# Shaping a helical minibinder against NS2

Our target is NS2, a bacterial protein. Its site combines helical surfaces, strands and loops, with many hydrophobic side chains bordered by polar ones.

The target's sequence: MNRQMLIRQMAERQQISKAQAKVQLQHILASLTQALSEGEKVYLPQFGTFELRYHLPRNGRNPQTGEPLEIAGSNQPSFKASPSLKQALQPE

We start from an 82-residue minibinder that lays two helices against this site: MSEEKRRELRRRLREIIEEFLQDMMLYMFMIEEIREKLKKAEEGDEEVKREARAEIRSIYMEAFAEAERFIERVNKALEEAS

Computed backbone of the complex, before any changes:
Amino acid sequence: MNRQMLIRQMAERQQISKAQAKVQLQHILASLTQALSEGEKVYLPQFGTFELRYHLPRNGRNPQTGEPLEIAGSNQPSFKASPSLKQALQPE
Amino acid sequence: MSEEKRRELRRRLREIIEEFLQDMMLYMFMIEEIREKLKKAEEGDEEVKREARAEIRSIYMEAFAEAERFIERVNKALEEAS
Repeated sequence: MNRQMLIRQMAERQQISKAQAKVQLQHILASLTQALSEGEKVYLPQFGTFELRYHLPRNGRNPQTGEPLEIAGSNQPSFKASPSLKQALQPE
Repeated sequence: MSEEKRRELRRRLREIIEEFLQDMMLYMFMIEEIREKLKKAEEGDEEVKREARAEIRSIYMEAFAEAERFIERVNKALEEAS
């Protein structure tokens, strides 16, 4: 299934035009993308909860000497799988 | 890291995240559609139901693989910028 099929499904289910569904999809994706990029949790029904906690590398100062130092970034992505996903991944 | 590189990295991360979320939404719609077919299936048609459940499981496996690739893409983008 591709983006055009998703737009068609949304338009049919909500009884709106494809152009309106495309704008709606863009807004939904932008909102969820912004939330996830800011470190907020995003819940995807059937799959689980996603969270990206990261800090970009930056420059700082040694508080004892005042000398410049580079503060390393960090990345702590996490995914908490839903029960449905966990069940689907188990061997038959 | 320069302000230009930070802005470019932020743009790339947003693209990676958006592509991932769009794919996951597509998977959710596919699973939902198959589940609606299961609700309408007649009692006693066990082969049709088994095939539908297997299809749902296959979609779940694809979604999980996509999630793993997403984490790798995010990590790689961050490493390249550091």

All structures and effects on binding here come from prediction, not from laboratory tests. Each mutant is built on the running best and compared with it. Mutations always refer to the binder.

## The first helix and the edges of the site

Against the target, L26I is predicted to perform far worse than the starting design. Binder L26 lies against the target's M1 and L6, while the mutant has no reliable placement. Isoleucine is equally hydrophobic but branches nearer the backbone, so shape may be the problem.

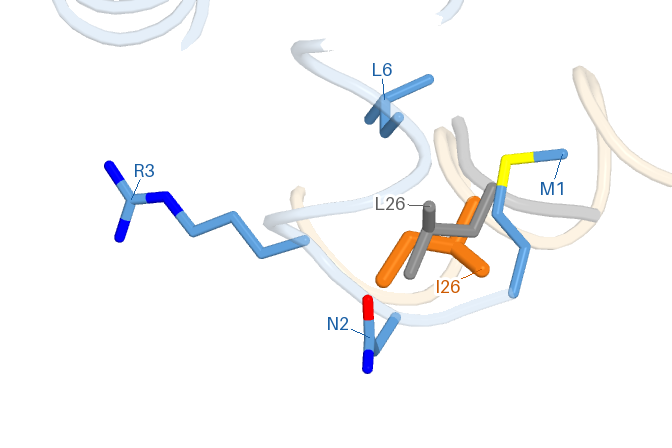
L26I beside target M1, N2, R3 and L6, with the old side chain gray, the new one orange and target residues blue. Here and below, any dashes link polar atoms that lie close in one sampled model; the discussion ignores those that don't recur across predictions.

The model says Q22I/L78Y strengthens the interface. In the first helix, binder Q22 hydrogen-bonds to target R3 and touches L29; isoleucine gives up that bond but adds contact with target N2 and L6. In the second, tyrosine 78 loses leucine's contact with target Y54 but hydrogen-bonds to the target backbone at H55, G73 and S74. Either could help, and the pair becomes our running best.

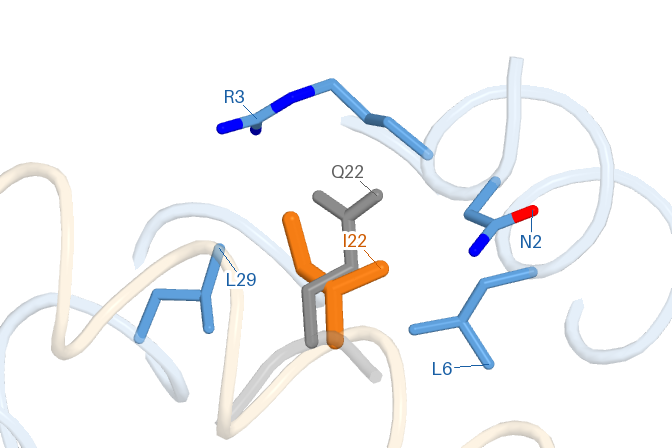
Q22I among target N2, R3, L6 and L29.

Y27F/Y78L makes the predicted binding much poorer, with no convincing pose. Binder Y27 rests on target F47, and phenylalanine keeps its ring but drops the hydroxyl. Leucine at 78 cannot make tyrosine's hydrogen bonds, though we cannot separate the effects.

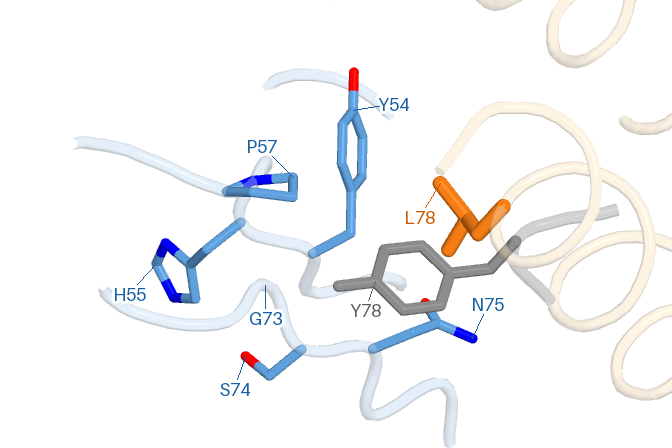
Y78L near target H55, G73, S74 and N75.

E18D/E32R performs far worse in prediction, and its position on the target is uncertain. Both of these first-helix glutamates form salt bridges, E18 with target R3 and E32 with target R13. Aspartate shortens the reach of one, and arginine puts a repelling charge at the other.

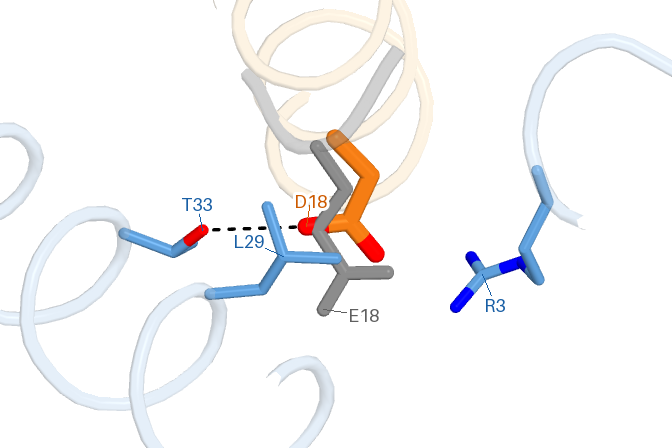
E18D near target R3, L29 and T33.

## The hydrophobic middle and its neighbours

The model has A63W/A67V weakening the interface sharply, leaving no dependable pose. In the binder's second helix, A63 faces target F47, and A67 faces target F50 and F79. Larger side chains may not fit against those rings.

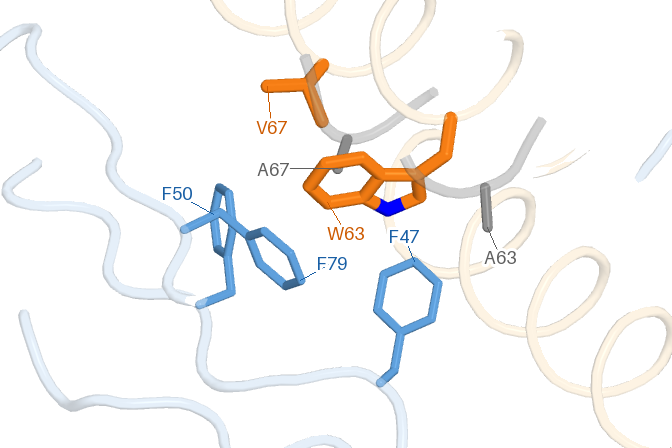
A63W and A67V facing target F47, F50 and F79.

With F29L/A67L/N75D, expected binding is much worse, and the model cannot settle on a complex. Binder F29 spreads across target L6, Q9, M10 and R13, where leucine offers less surface. Position 67 again grows, and binder N75, which hydrogen-bonds to the target's own N75, gains a charge. Any of these could be responsible.

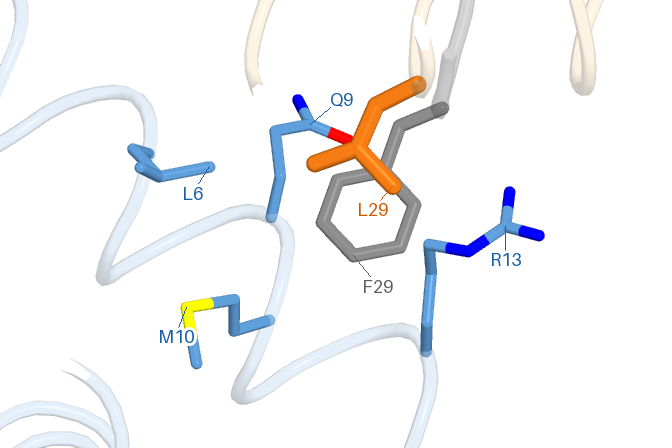
F29L beside target L6, Q9, M10 and R13.

R14M/L21E is predicted to fall far below the running best, without a trustworthy pose. Binder R14 only grazes target T33, but L21 nestles among target L29, L32 and L44. Burying a charge among those leucines is the likelier cost.

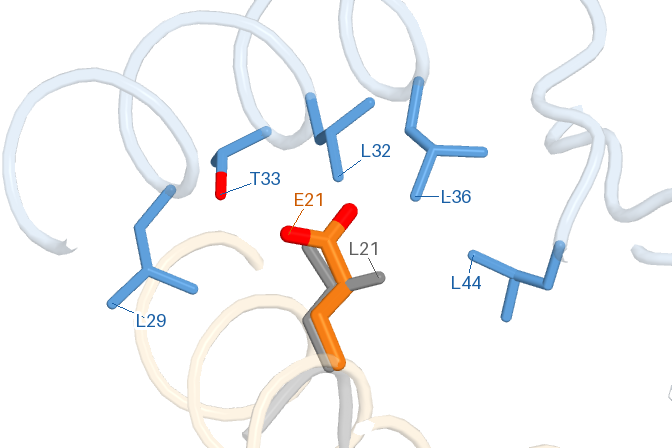
L21E, laid onto the earlier design's pose, near target L29, L32 and L44.

The model says L21I/F70Y/Y78K greatly weakens the interface, and no clear pose emerges. Position 21 stays hydrophobic but changes its branching. Binder F70, against target F50 and L52, gains a hydroxyl in oily surroundings, while 78 swaps its ring for a flexible, charged chain. The blame cannot be assigned.

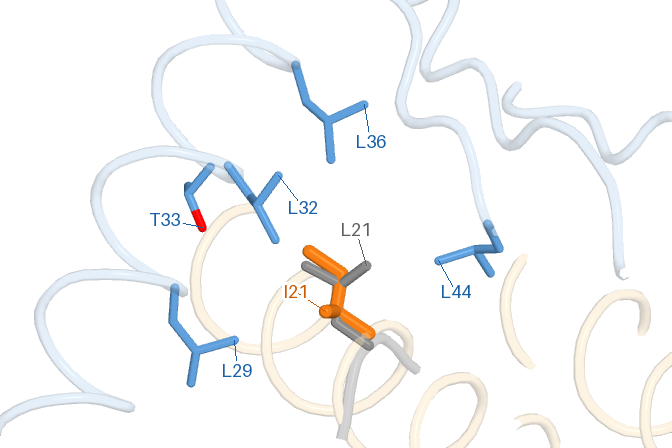
L21I among target L29, L32, T33, L36 and L44.

R57K/Y60V/Y78L also leaves predicted binding far poorer and the placement unresolved. Binder R57 hydrogen-bonds to the target backbone at A88 and Q90, an arrangement lysine may not reproduce. Binder Y60 bonds to target Q46 and covers F47, S84, L85 and A88, a lot to ask of valine. The hydrogen bonds from 78 go too.

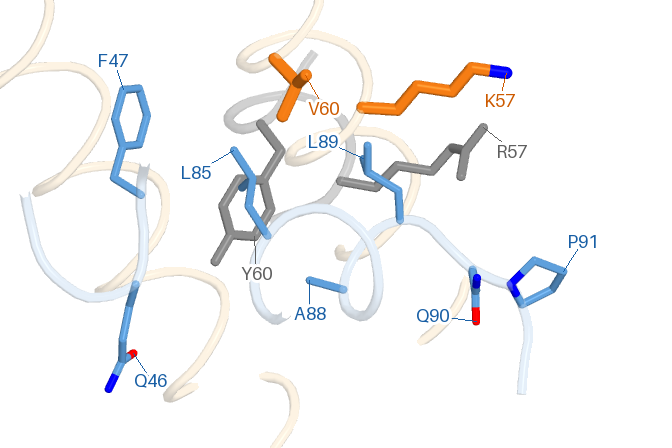
Y60V and R57K near target Q46, F47, L85, A88 and Q90.

F64Y performs on par with the running best in prediction. Either ring, projecting from the second helix, lies against target F79, L85 and L89. The hydroxyl appears to fit without adding anything, so we keep phenylalanine.

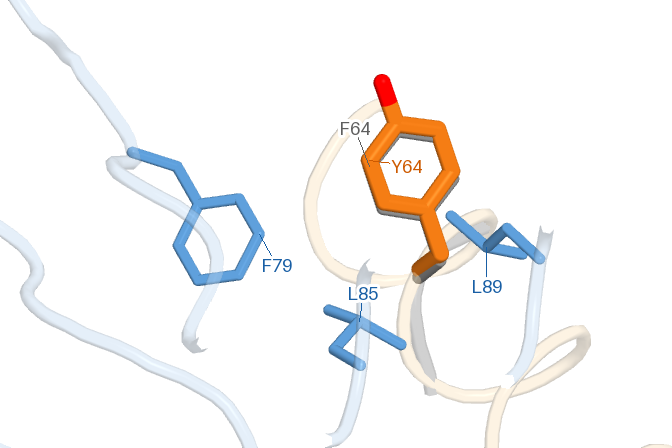
F64Y against target F79, L85 and L89.

The model says M25F strengthens the interface. Binder M25, in the first helix, touches target L6, L25 and I28; phenylalanine keeps L6 and I28 and trades L25 for L32. A broad, rigid ring plausibly fills this hydrophobic hollow better. With this single mutation, we have a new running best.

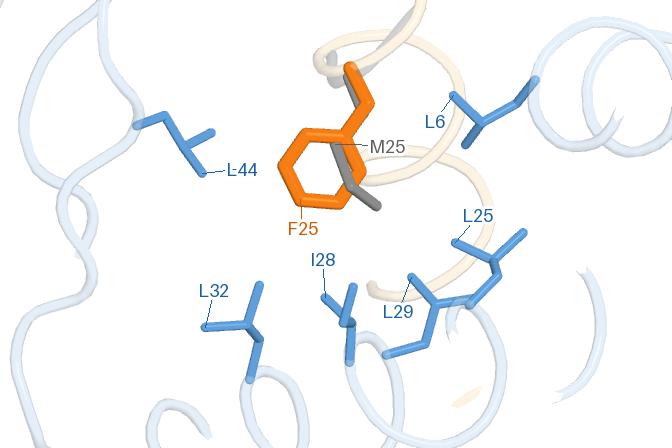
M25F among target L6, L25, I28 and L32.

F20L/I31L/I71L makes predicted binding far better. Binder position 20 still meets target F50, and 31 still meets target F47. Position 71 keeps target P77 and S78 and now reaches F79, while binder M28 picks up target L44. Leucine suits helices and may settle the fit, but these modest contact changes do not explain so large a gain. We carry all three forward.

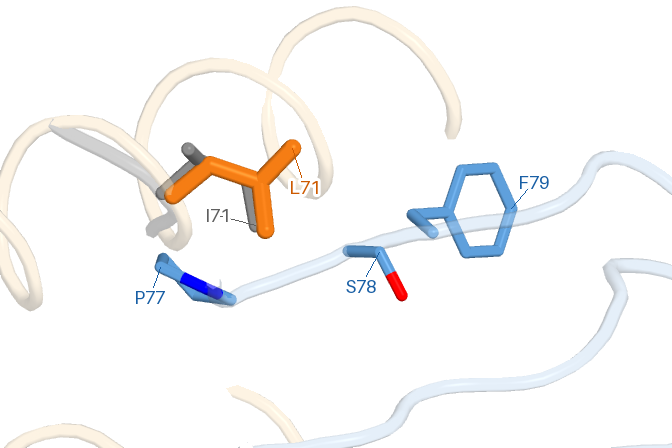
I71L alongside target P77, S78 and F79.

## Around the second helix and the polar rim

Against the target, I56E/F64Y is expected to perform about like the running best. Binder position 56 makes no lasting target contact with either side chain, and tyrosine 64 keeps phenylalanine's partners. We adopt neither.

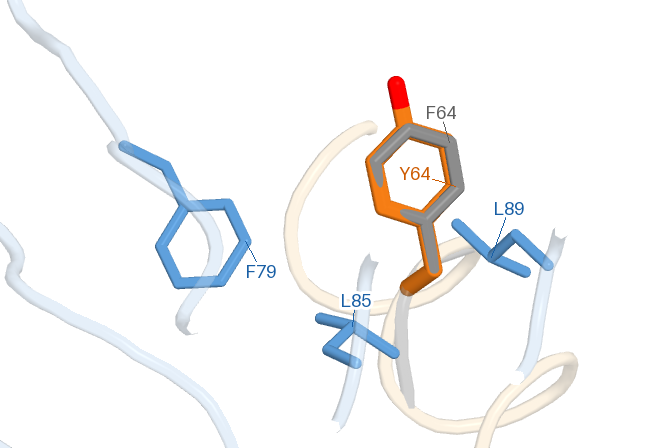
F64Y beside target F79, L85 and L89.

In the model, I22T/E32N/R57Q weakens the interface severely, and the pose becomes unreliable. Threonine offers less hydrophobic surface to target L6 and L29. Asparagine cannot form the salt bridge to target R13, and glutamine may fall short of the target backbone at A88 and Q90. These possible losses cannot be told apart.

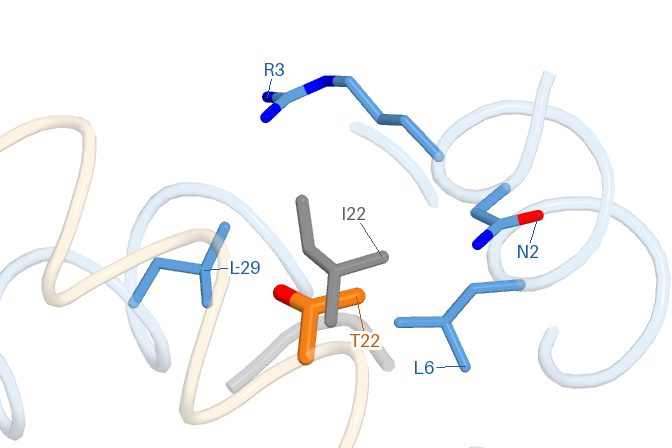
I22T, laid onto the earlier design's pose, near target N2, R3, L6 and L29.

I59V/F64Y/E68M leaves predicted binding essentially unchanged. Binder position 59 stays off the interface, 64 keeps its partners, and methionine 68 newly touches target F79. Meanwhile, binder I17 loses target L52, and binder Y78 loses its bond to target H55. Gains and losses may cancel, and the running best stands.

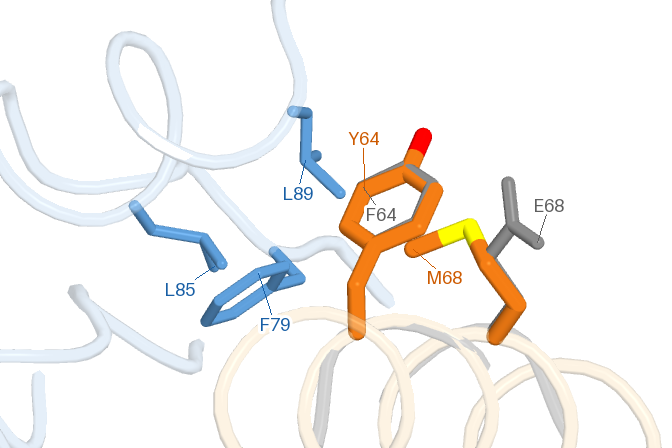
F64Y and E68M near target F79, L85 and L89.

F64Y alone, now on the current running best, is predicted to perform on par with it. The ring again meets target F79, L85 and L89, and we leave the mutation behind.

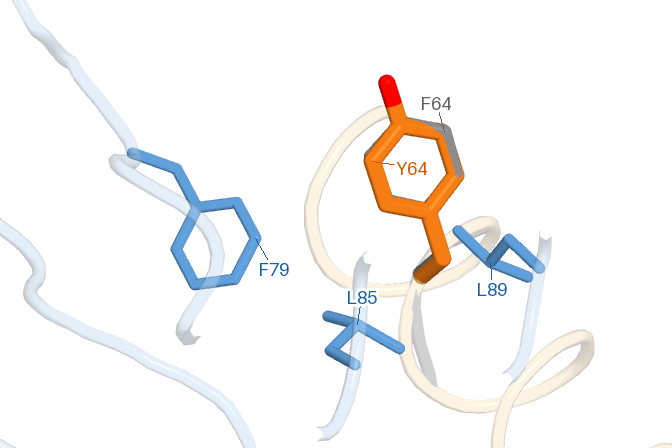
F64Y next to target F79, L85 and L89.

The model says F25Y/R35K/F64N leaves the interface about as strong as before. Tyrosine 25 keeps target L6, I28 and L32, and lysine 35 preserves the hydrogen bond to target Q46. Asparagine 64 loses target F79 but retains L85 and L89, suggesting that a ring is dispensable there, at least in this combination. None is carried forward.

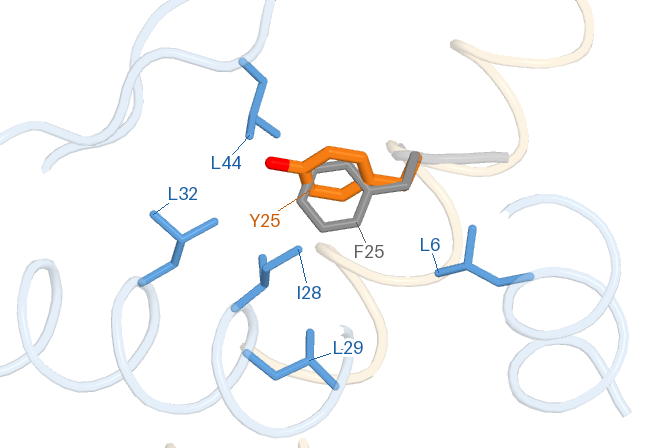
F25Y among target L6, I28 and L32.

## What NS2 wants from a binder

The best design overall carries F20L/Q22I/M25F/I31L/I71L/L78Y. It is predicted to bind far better than the start, with a confidently modelled interface.

Its sequence: MSEEKRRELRRRLREIIEELLIDMFLYMFMLEEIREKLKKAEEGDEEVKREARAEIRSIYMEAFAEAERFLERVNKAYEEAS

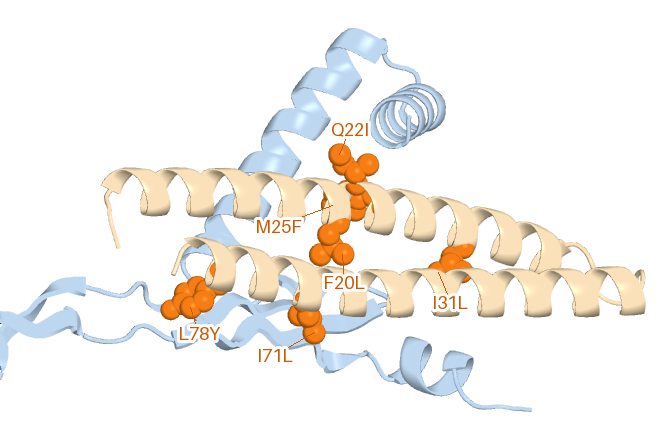
The final complex, with the target pale blue, the binder pale orange and side chains that differ from the start as orange spheres.

The predictions favor a well-fitted hydrophobic face on the binder's first helix. The clearest evidence comes from single mutations: phenylalanine over methionine at 25, against target L6, I28 and L32, and leucine over isoleucine at 26. Grouped mutations support isoleucine at 22, leucine at 21 and phenylalanine at 29. Leucines at 20, 31 and 71 are favored as a set, facing target F50, F47 and F79 respectively.

On the second helix, the predictions favor small residues at 63 and 67, with tyrosines at 60 and 78. Around the rim, they favor keeping binder E18 and E32 opposite the target's arginines, and binder R57 within reach of the target backbone. Binder positions 56, 59 and 64 look more forgiving.

What to avoid is inferred mostly from combined mutations: a buried charge at binder position 21, bulk at 63 and 67, a positive charge facing target R13, and shortened side chains at the polar anchors.